The starting design was a helical minibinder of 92 residues, directed at a minor tail protein from an unclassified Laroyevirus, or possibly one domain of it.

Target sequence: MSHDANPVRAAYVKQYAVEGAEVHYLHPHGKVRGVITRTTDASVWVKLELPGGQAPTFRFTQRETGEYVMSGKGKYGPTLNFTADPKYYGTL

Starting binder: MKYSISEIIKAYDEAQKRLEKIIDKNDEKLLELYEEVEDSDDLEDAINKVIKRAEDYSDEIRREFISFLILMYIVQNAFFGMSFEELKKEIQ

Folding the sequences together gives this model.
Amino acid sequence: MSHDANPVRAAYVKQYAVEGAEVHYLHPHGKVRGVITRTTDASVWVKLELPGGQAPTFRFTQRETGEYVMSGKGKYGPTLNFTADPKYYGTL
Amino acid sequence: MKYSISEIIKAYDEAQKRLEKIIDKNDEKLLELYEEVEDSDDLEDAINKVIKRAEDYSDEIRREFISFLILMYIVQNAFFGMSFEELKKEIQ
């Protein structure tokens, strides 16, 4: 219950979740740049540019709080930061 | 012989593409299963959801889901378990 549903924030964040959008995944060892390649109502697929040149695609699903978390990592995994969003996760 | 992280990521990408084609050719039911599996706590839980729905799908579809899930888990655990310097060395 510590992260209550927030439909206004969820709708706000979703406007940035479009194909071609640049995102950053906040890995514990640093930011990983990615590009959204596919979307559904609840999810985005992000091609994450790993060190060394490979770029696997991972699915991220929007929580009720509005945050996008990586599928398979549970409810509290690291989230996406949308580069175009001036308010989301320290975008300046 | 053991596979490199780079070979595993490539196998993951290929499995993901095959599964996406299957989902795209089938109705909302497979997309719903894909989304349910994404809410899983871990790989065992995810595989159990696929197995419990065995009567709803062909053996081939079920095997494609399980193959994708295993590879996704391996790639994600490597990604979180390695520093970026280690990833650079392993991903060539």

All structures and effects described here were computed from predictions of the interface, not measured.

The binder's first helix lay along target residues Gln54 to Phe58 and reached Arg38, while its second met Trp45 and Arg59. From the fourth and fifth helices, binder Phe79, Phe80 and Phe84 covered a largely nonpolar patch around the target's Tyr25, His27, Leu50 and Pro51. This design was the first template, and each variant was made from, and compared with, the best design so far.

With aspartate 13 to isoleucine, glutamine 16 to leucine and glutamate 20 to isoleucine, the binder's predicted hold was weaker. Binder Gln16 had hydrogen-bonded to the backbone of target Thr57, which a leucine side chain cannot do; the other two residues had only grazed the target. No reliable pose emerged to confirm a cause.

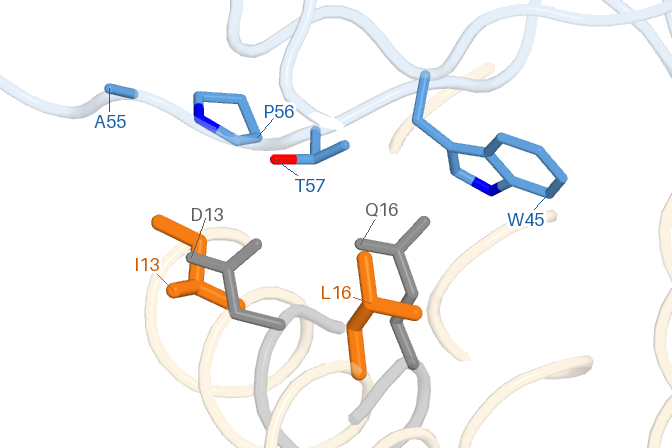
Aspartate 13 to isoleucine and glutamine 16 to leucine near target Trp45, Pro56 and Thr57, with old side chains gray, new ones orange and target residues blue. These views use one predicted model apiece and draw its polar contacts as dashes; the text goes by what most predictions agree on, which may be fewer bonds.

Modeling suggested that, upon mutating glutamine 16 to asparagine, aspartate 24 to histidine and glutamine 76 to methionine, the binder lost much affinity. Its placement became uncertain. The original side chains had bonded to the target's Thr57 backbone, Arg38 and Ser71 backbone, respectively, so three polar links were put at risk together.

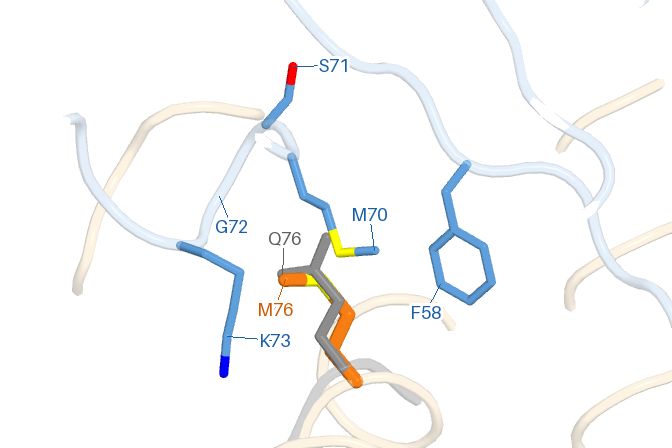
Glutamine 76 to methionine beside target Phe58, Met70, Ser71 and Lys73.

For glutamine 92 to serine, predicted binding was about equal to the template's. This terminal binder residue had only brushed target Gly52, and serine made no lasting contact, suggesting that the position contributed little.

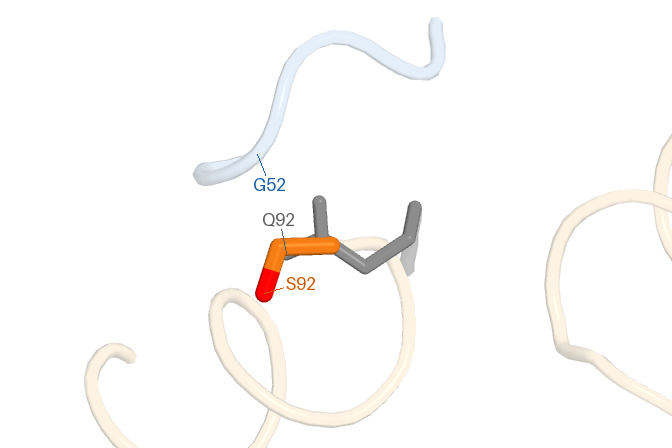
Glutamine 92 to serine near target Gly52.

If tested, isoleucine 9 to glycine, glutamate 35 to tyrosine and lysine 88 to glutamate would be expected to come out behind the template. The old side chains had rested on the target's Gln54 and Pro56, Arg59, and Pro51, respectively. Glycine removes packing and can destabilize a helix, but without a dependable pose this remained a guess.

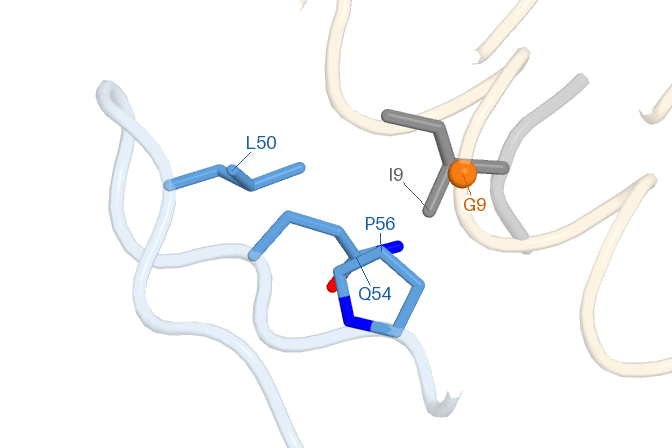
Isoleucine 9 to glycine beside target Leu50, Gln54 and Pro56.

The predicted affinity for glutamate 38 to tyrosine, glutamine 76 to lysine and phenylalanine 79 to tyrosine was compromised. The model could not place this variant with confidence. It gave up a salt bridge to target Arg59, put a positive charge near target Lys73 and added a hydroxyl where binder Phe79 had nestled among nonpolar residues; any of these might have mattered.

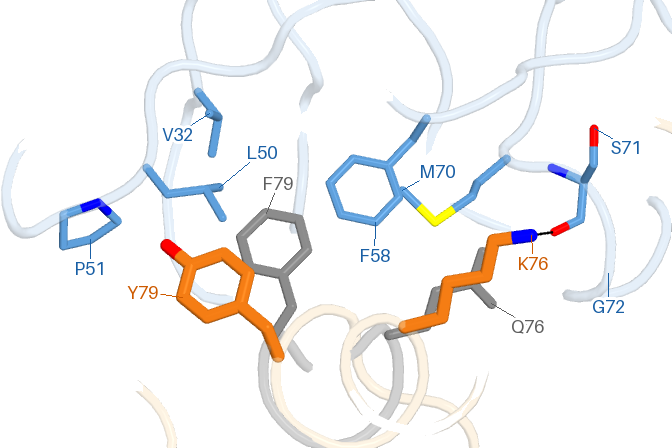
Phenylalanine 79 to tyrosine and glutamine 76 to lysine near target Val32, Leu50, Phe58 and Met70.

In the lysine 88 to isoleucine variant, the modeled hold was essentially unchanged. The lysine had leaned on target Pro51, whereas isoleucine found no consistent partner, so that contact appeared dispensable. The template stayed as it was.

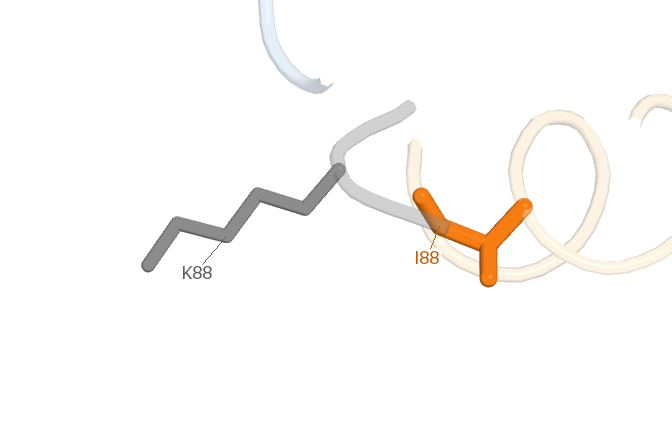
Lysine 88 to isoleucine, with the old binder laid onto the new pose and no target residue near enough to draw.

Modeling suggested that, upon mutating isoleucine 9 to valine, the binder gained affinity. Valine kept the contact with target Pro56 but dropped that with Gln54, while binder Glu20 picked up a salt bridge to target Arg38 and a hydrogen bond to Trp45. The smaller side chain may have let the first helix settle differently. This variant became the template.

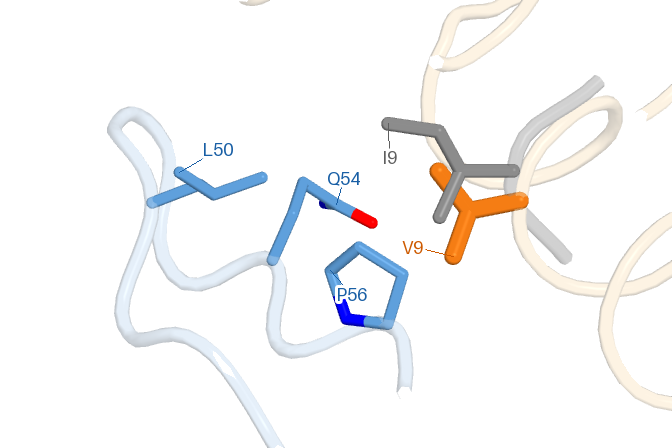
Isoleucine 9 to valine beside target Leu50, Gln54 and Pro56.

For tyrosine 12 to isoleucine, methionine 72 to tyrosine and tyrosine 73 to histidine, predicted binding was far worse than the template's. Binder Tyr12 had lain against target Pro56 and Phe58 and hydrogen-bonded to the Thr57 backbone, while the other two had little or no contact. Losing that dual role was a plausible cause, though no trustworthy pose was obtained.

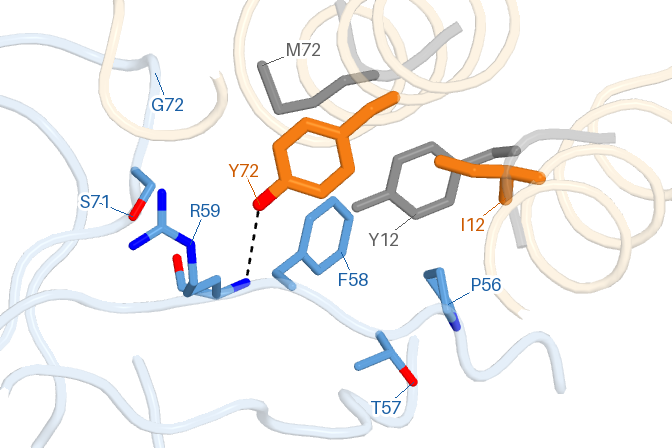
Methionine 72 to tyrosine and tyrosine 12 to isoleucine near target Pro56, Thr57, Phe58 and Ser71.

Tyrosine 12 to tryptophan, glutamate 20 to lysine and phenylalanine 79 to isoleucine would be expected to come out far behind the template. Tryptophan lacks the tyrosine hydroxyl, lysine reverses the charge facing target Arg38, and isoleucine replaced a ring that had touched target Leu50, Pro51 and Gln54. The pose was unresolved, and the effects could not be separated.

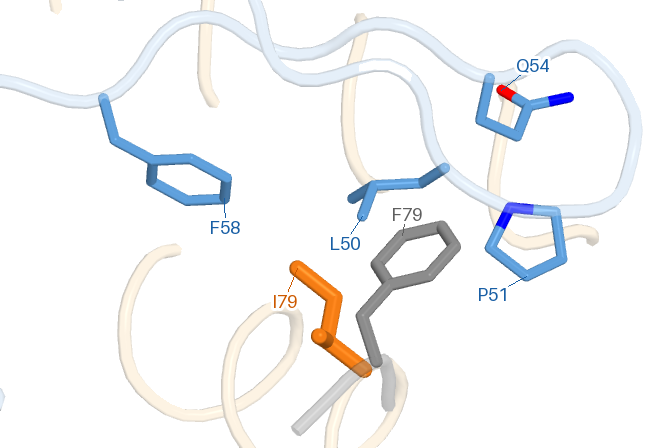
Phenylalanine 79 to isoleucine near target Leu50, Pro51, Gln54 and Phe58, with the variant laid onto the earlier pose.

Computed affinity for aspartate 24 to glutamate, serine 40 to glycine and phenylalanine 80 to glutamate was reduced. Binder Glu24 lost the salt bridge to target Arg38 despite keeping its charge, and position 40 remained marginal. Binder Glu80 hydrogen-bonded to target Tyr25 and touched Lys73, but gave up the ring's contacts with His27, Leu50, Phe58 and Met70.

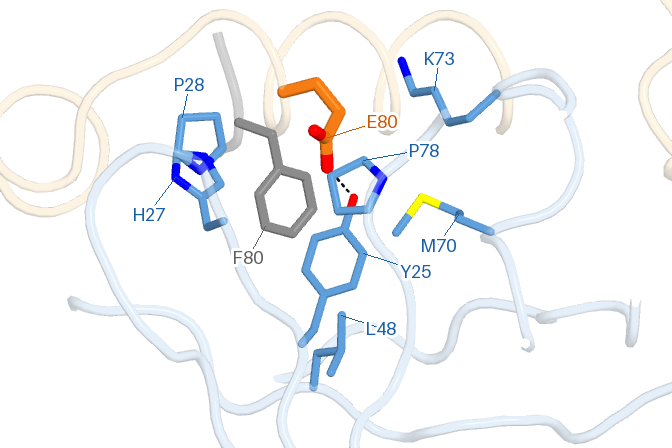
Phenylalanine 80 to glutamate among target Tyr25, His27, Met70 and Lys73.

With valine 9 to isoleucine, aspartate 39 to glutamate and leucine 87 to isoleucine, the predicted hold was weaker. Binder Ile9 regained target Gln54, Glu39 lost a faint contact with target Lys75, and Ile87 no longer rested on target Pro51. The result agreed with the earlier preference for valine, without isolating it.

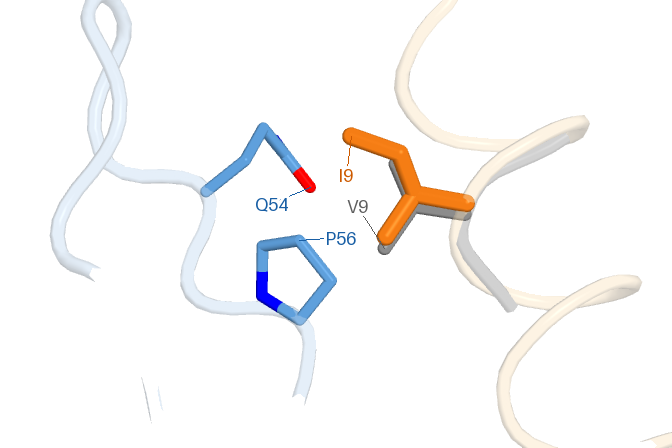
Valine 9 to isoleucine beside target Gln54 and Pro56.

Modeling suggested that, upon mutating glutamate 38 to methionine, phenylalanine 79 to isoleucine and phenylalanine 80 to aspartate, the binder gained a great deal of affinity. The pose shifted. Binder Met38 traded a salt bridge with target Arg59 for packing against it, and the backbones of binder residues 38 and 40 hydrogen-bonded to the target's Gly72 to Gly74 loop. Binder Ile79 sat against target Tyr25, Leu50 and Phe58, all formerly touched by Phe80, while Asp80 bonded to target Tyr25 and paired with Lys73. Isoleucine may thus have covered the nonpolar patch and freed position 80 to carry a charge. Although the links to target Arg38 were lost, all three mutations were carried forward.

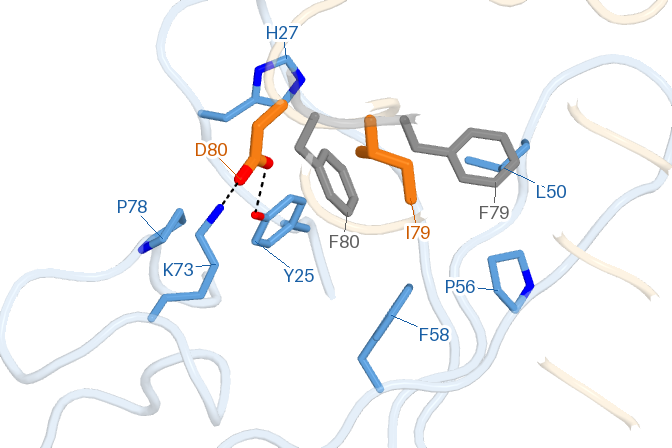
Phenylalanine 80 to aspartate and phenylalanine 79 to isoleucine among target Tyr25, Leu50, Phe58 and Lys73.

For methionine 38 to glutamate, aspartate 80 to glutamate and isoleucine 91 to leucine, predicted binding was worse than the new template's. Binder Glu38 restored the salt bridge to target Arg59, but binder Glu35 lost its own, and Ser40 lost a backbone bond to target Lys73. Binder Glu80 kept Lys73 but not the Tyr25 bond, and Leu91 exchanged target Pro51 for Gln54.

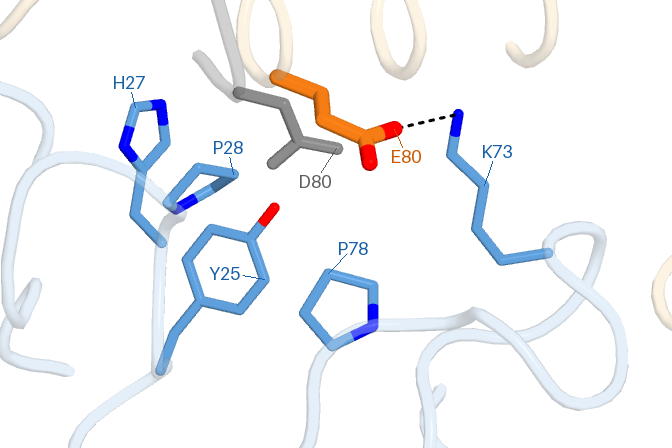
Aspartate 80 to glutamate near target Tyr25, Pro28, Lys73 and Pro78.

Isoleucine 79 to glutamate, phenylalanine 84 to tryptophan and isoleucine 91 to methionine would be expected to trail the template. Binder Glu79 retained only target Leu50, and a carboxylate probably suited this nonpolar patch poorly. Binder Trp84 and Met91 both lost their footing on the target loop around Pro51.

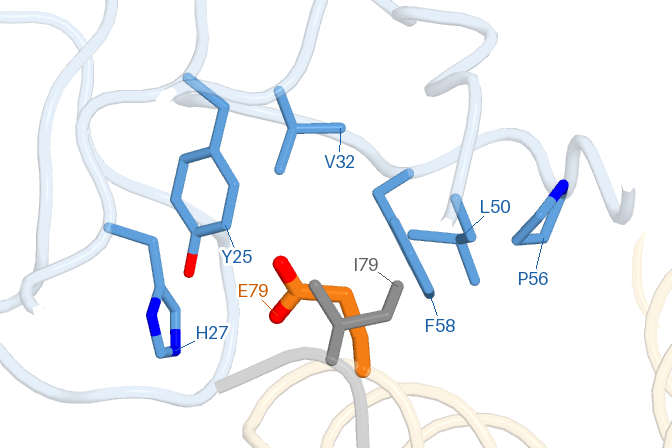
Isoleucine 79 to glutamate near target Tyr25, Leu50 and Phe58.

Predicted affinity for serine 6 to lysine, aspartate 80 to glutamate and isoleucine 91 to leucine was improved. Binder Lys6 rested on target Gln54, as serine had. Binder Glu80 gave up the bond to target Tyr25, kept the Lys73 salt bridge and reached Pro78, while Leu91 lay against target Leu50, Gly52 and Gln54. Binder Glu20 and Asp24 recovered their links to target Trp45 and Arg38. No mutation could be credited alone, and all three entered the template.

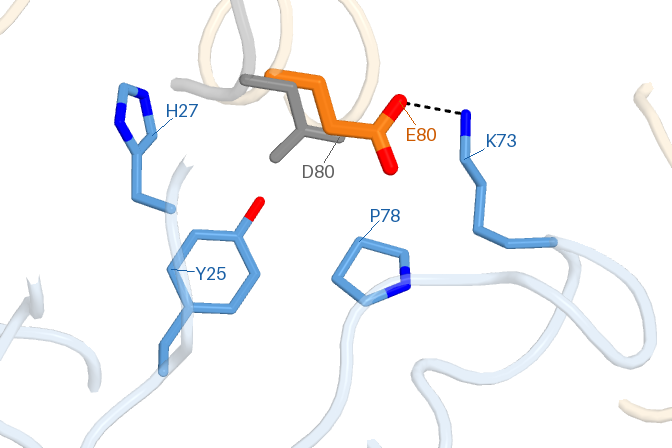
Aspartate 80 to glutamate beside target Tyr25, His27, Lys73 and Pro78.

In the methionine 38 to glutamate variant, the predicted hold was much weaker. Glutamate kept methionine's contacts and added a salt bridge to target Arg59, yet the binder's Asp39 lost target Arg63, its Ser40 lost Gly74 and its Met72 lost Phe58. An uncharged side chain here seemed to seat the neighboring residues better, which may also explain the decline when Glu38 last accompanied Glu80 and Leu91.

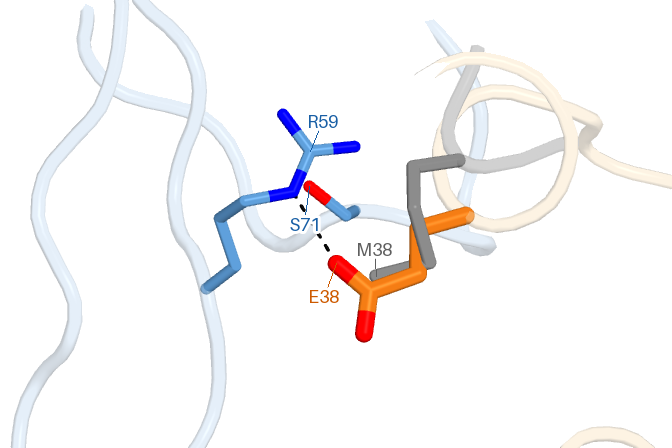
Methionine 38 to glutamate beside target Arg59 and Ser71.

The best design overall carried Lys6, Val9, Met38, Ile79, Glu80 and Leu91. It was predicted to bind far better than the starting design, with a confidently modeled interface.

Final binder: MKYSIKEIVKAYDEAQKRLEKIIDKNDEKLLELYEEVMDSDDLEDAINKVIKRAEDYSDEIRREFISFLILMYIVQNAIEGMSFEELKKELQ

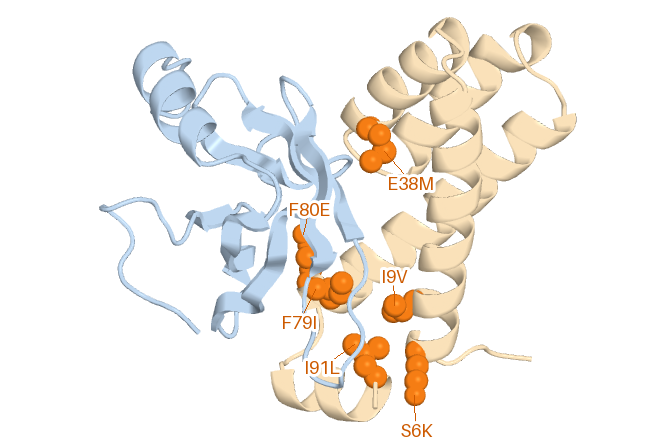
The whole final complex, with the target pale blue, the binder pale orange and side chains that differ from the start as orange spheres.

The predictions favored a binder that covered the target's nonpolar surface and bonded to its exposed backbone. Single mutations supported valine over isoleucine at binder position 9, against target Pro56, and methionine over glutamate at position 38, against Arg59 and Ser71. Combined mutations favored isoleucine at 79, on target Tyr25, Leu50 and Phe58, together with an acid at 80, facing Lys73. Binder Phe84 and Leu91 covered the target loop around Pro51, while Tyr12, Gln16 and Gln76 bonded to the backbone of target Thr57 and Ser71. Binder acids at 24, 35 and 39 met the target's Arg38, Arg59 and Arg63, whereas positions 88 and 92 tolerated the changes tried.

The models argued most clearly against restoring glutamate at binder position 38, despite its salt bridge. On weaker evidence, since other mutations came with them, they also disfavored glycine at 9, tyrosine or glutamate at 79, a positive charge at 20 or 76, and replacing Tyr12, Gln16 or Asp24.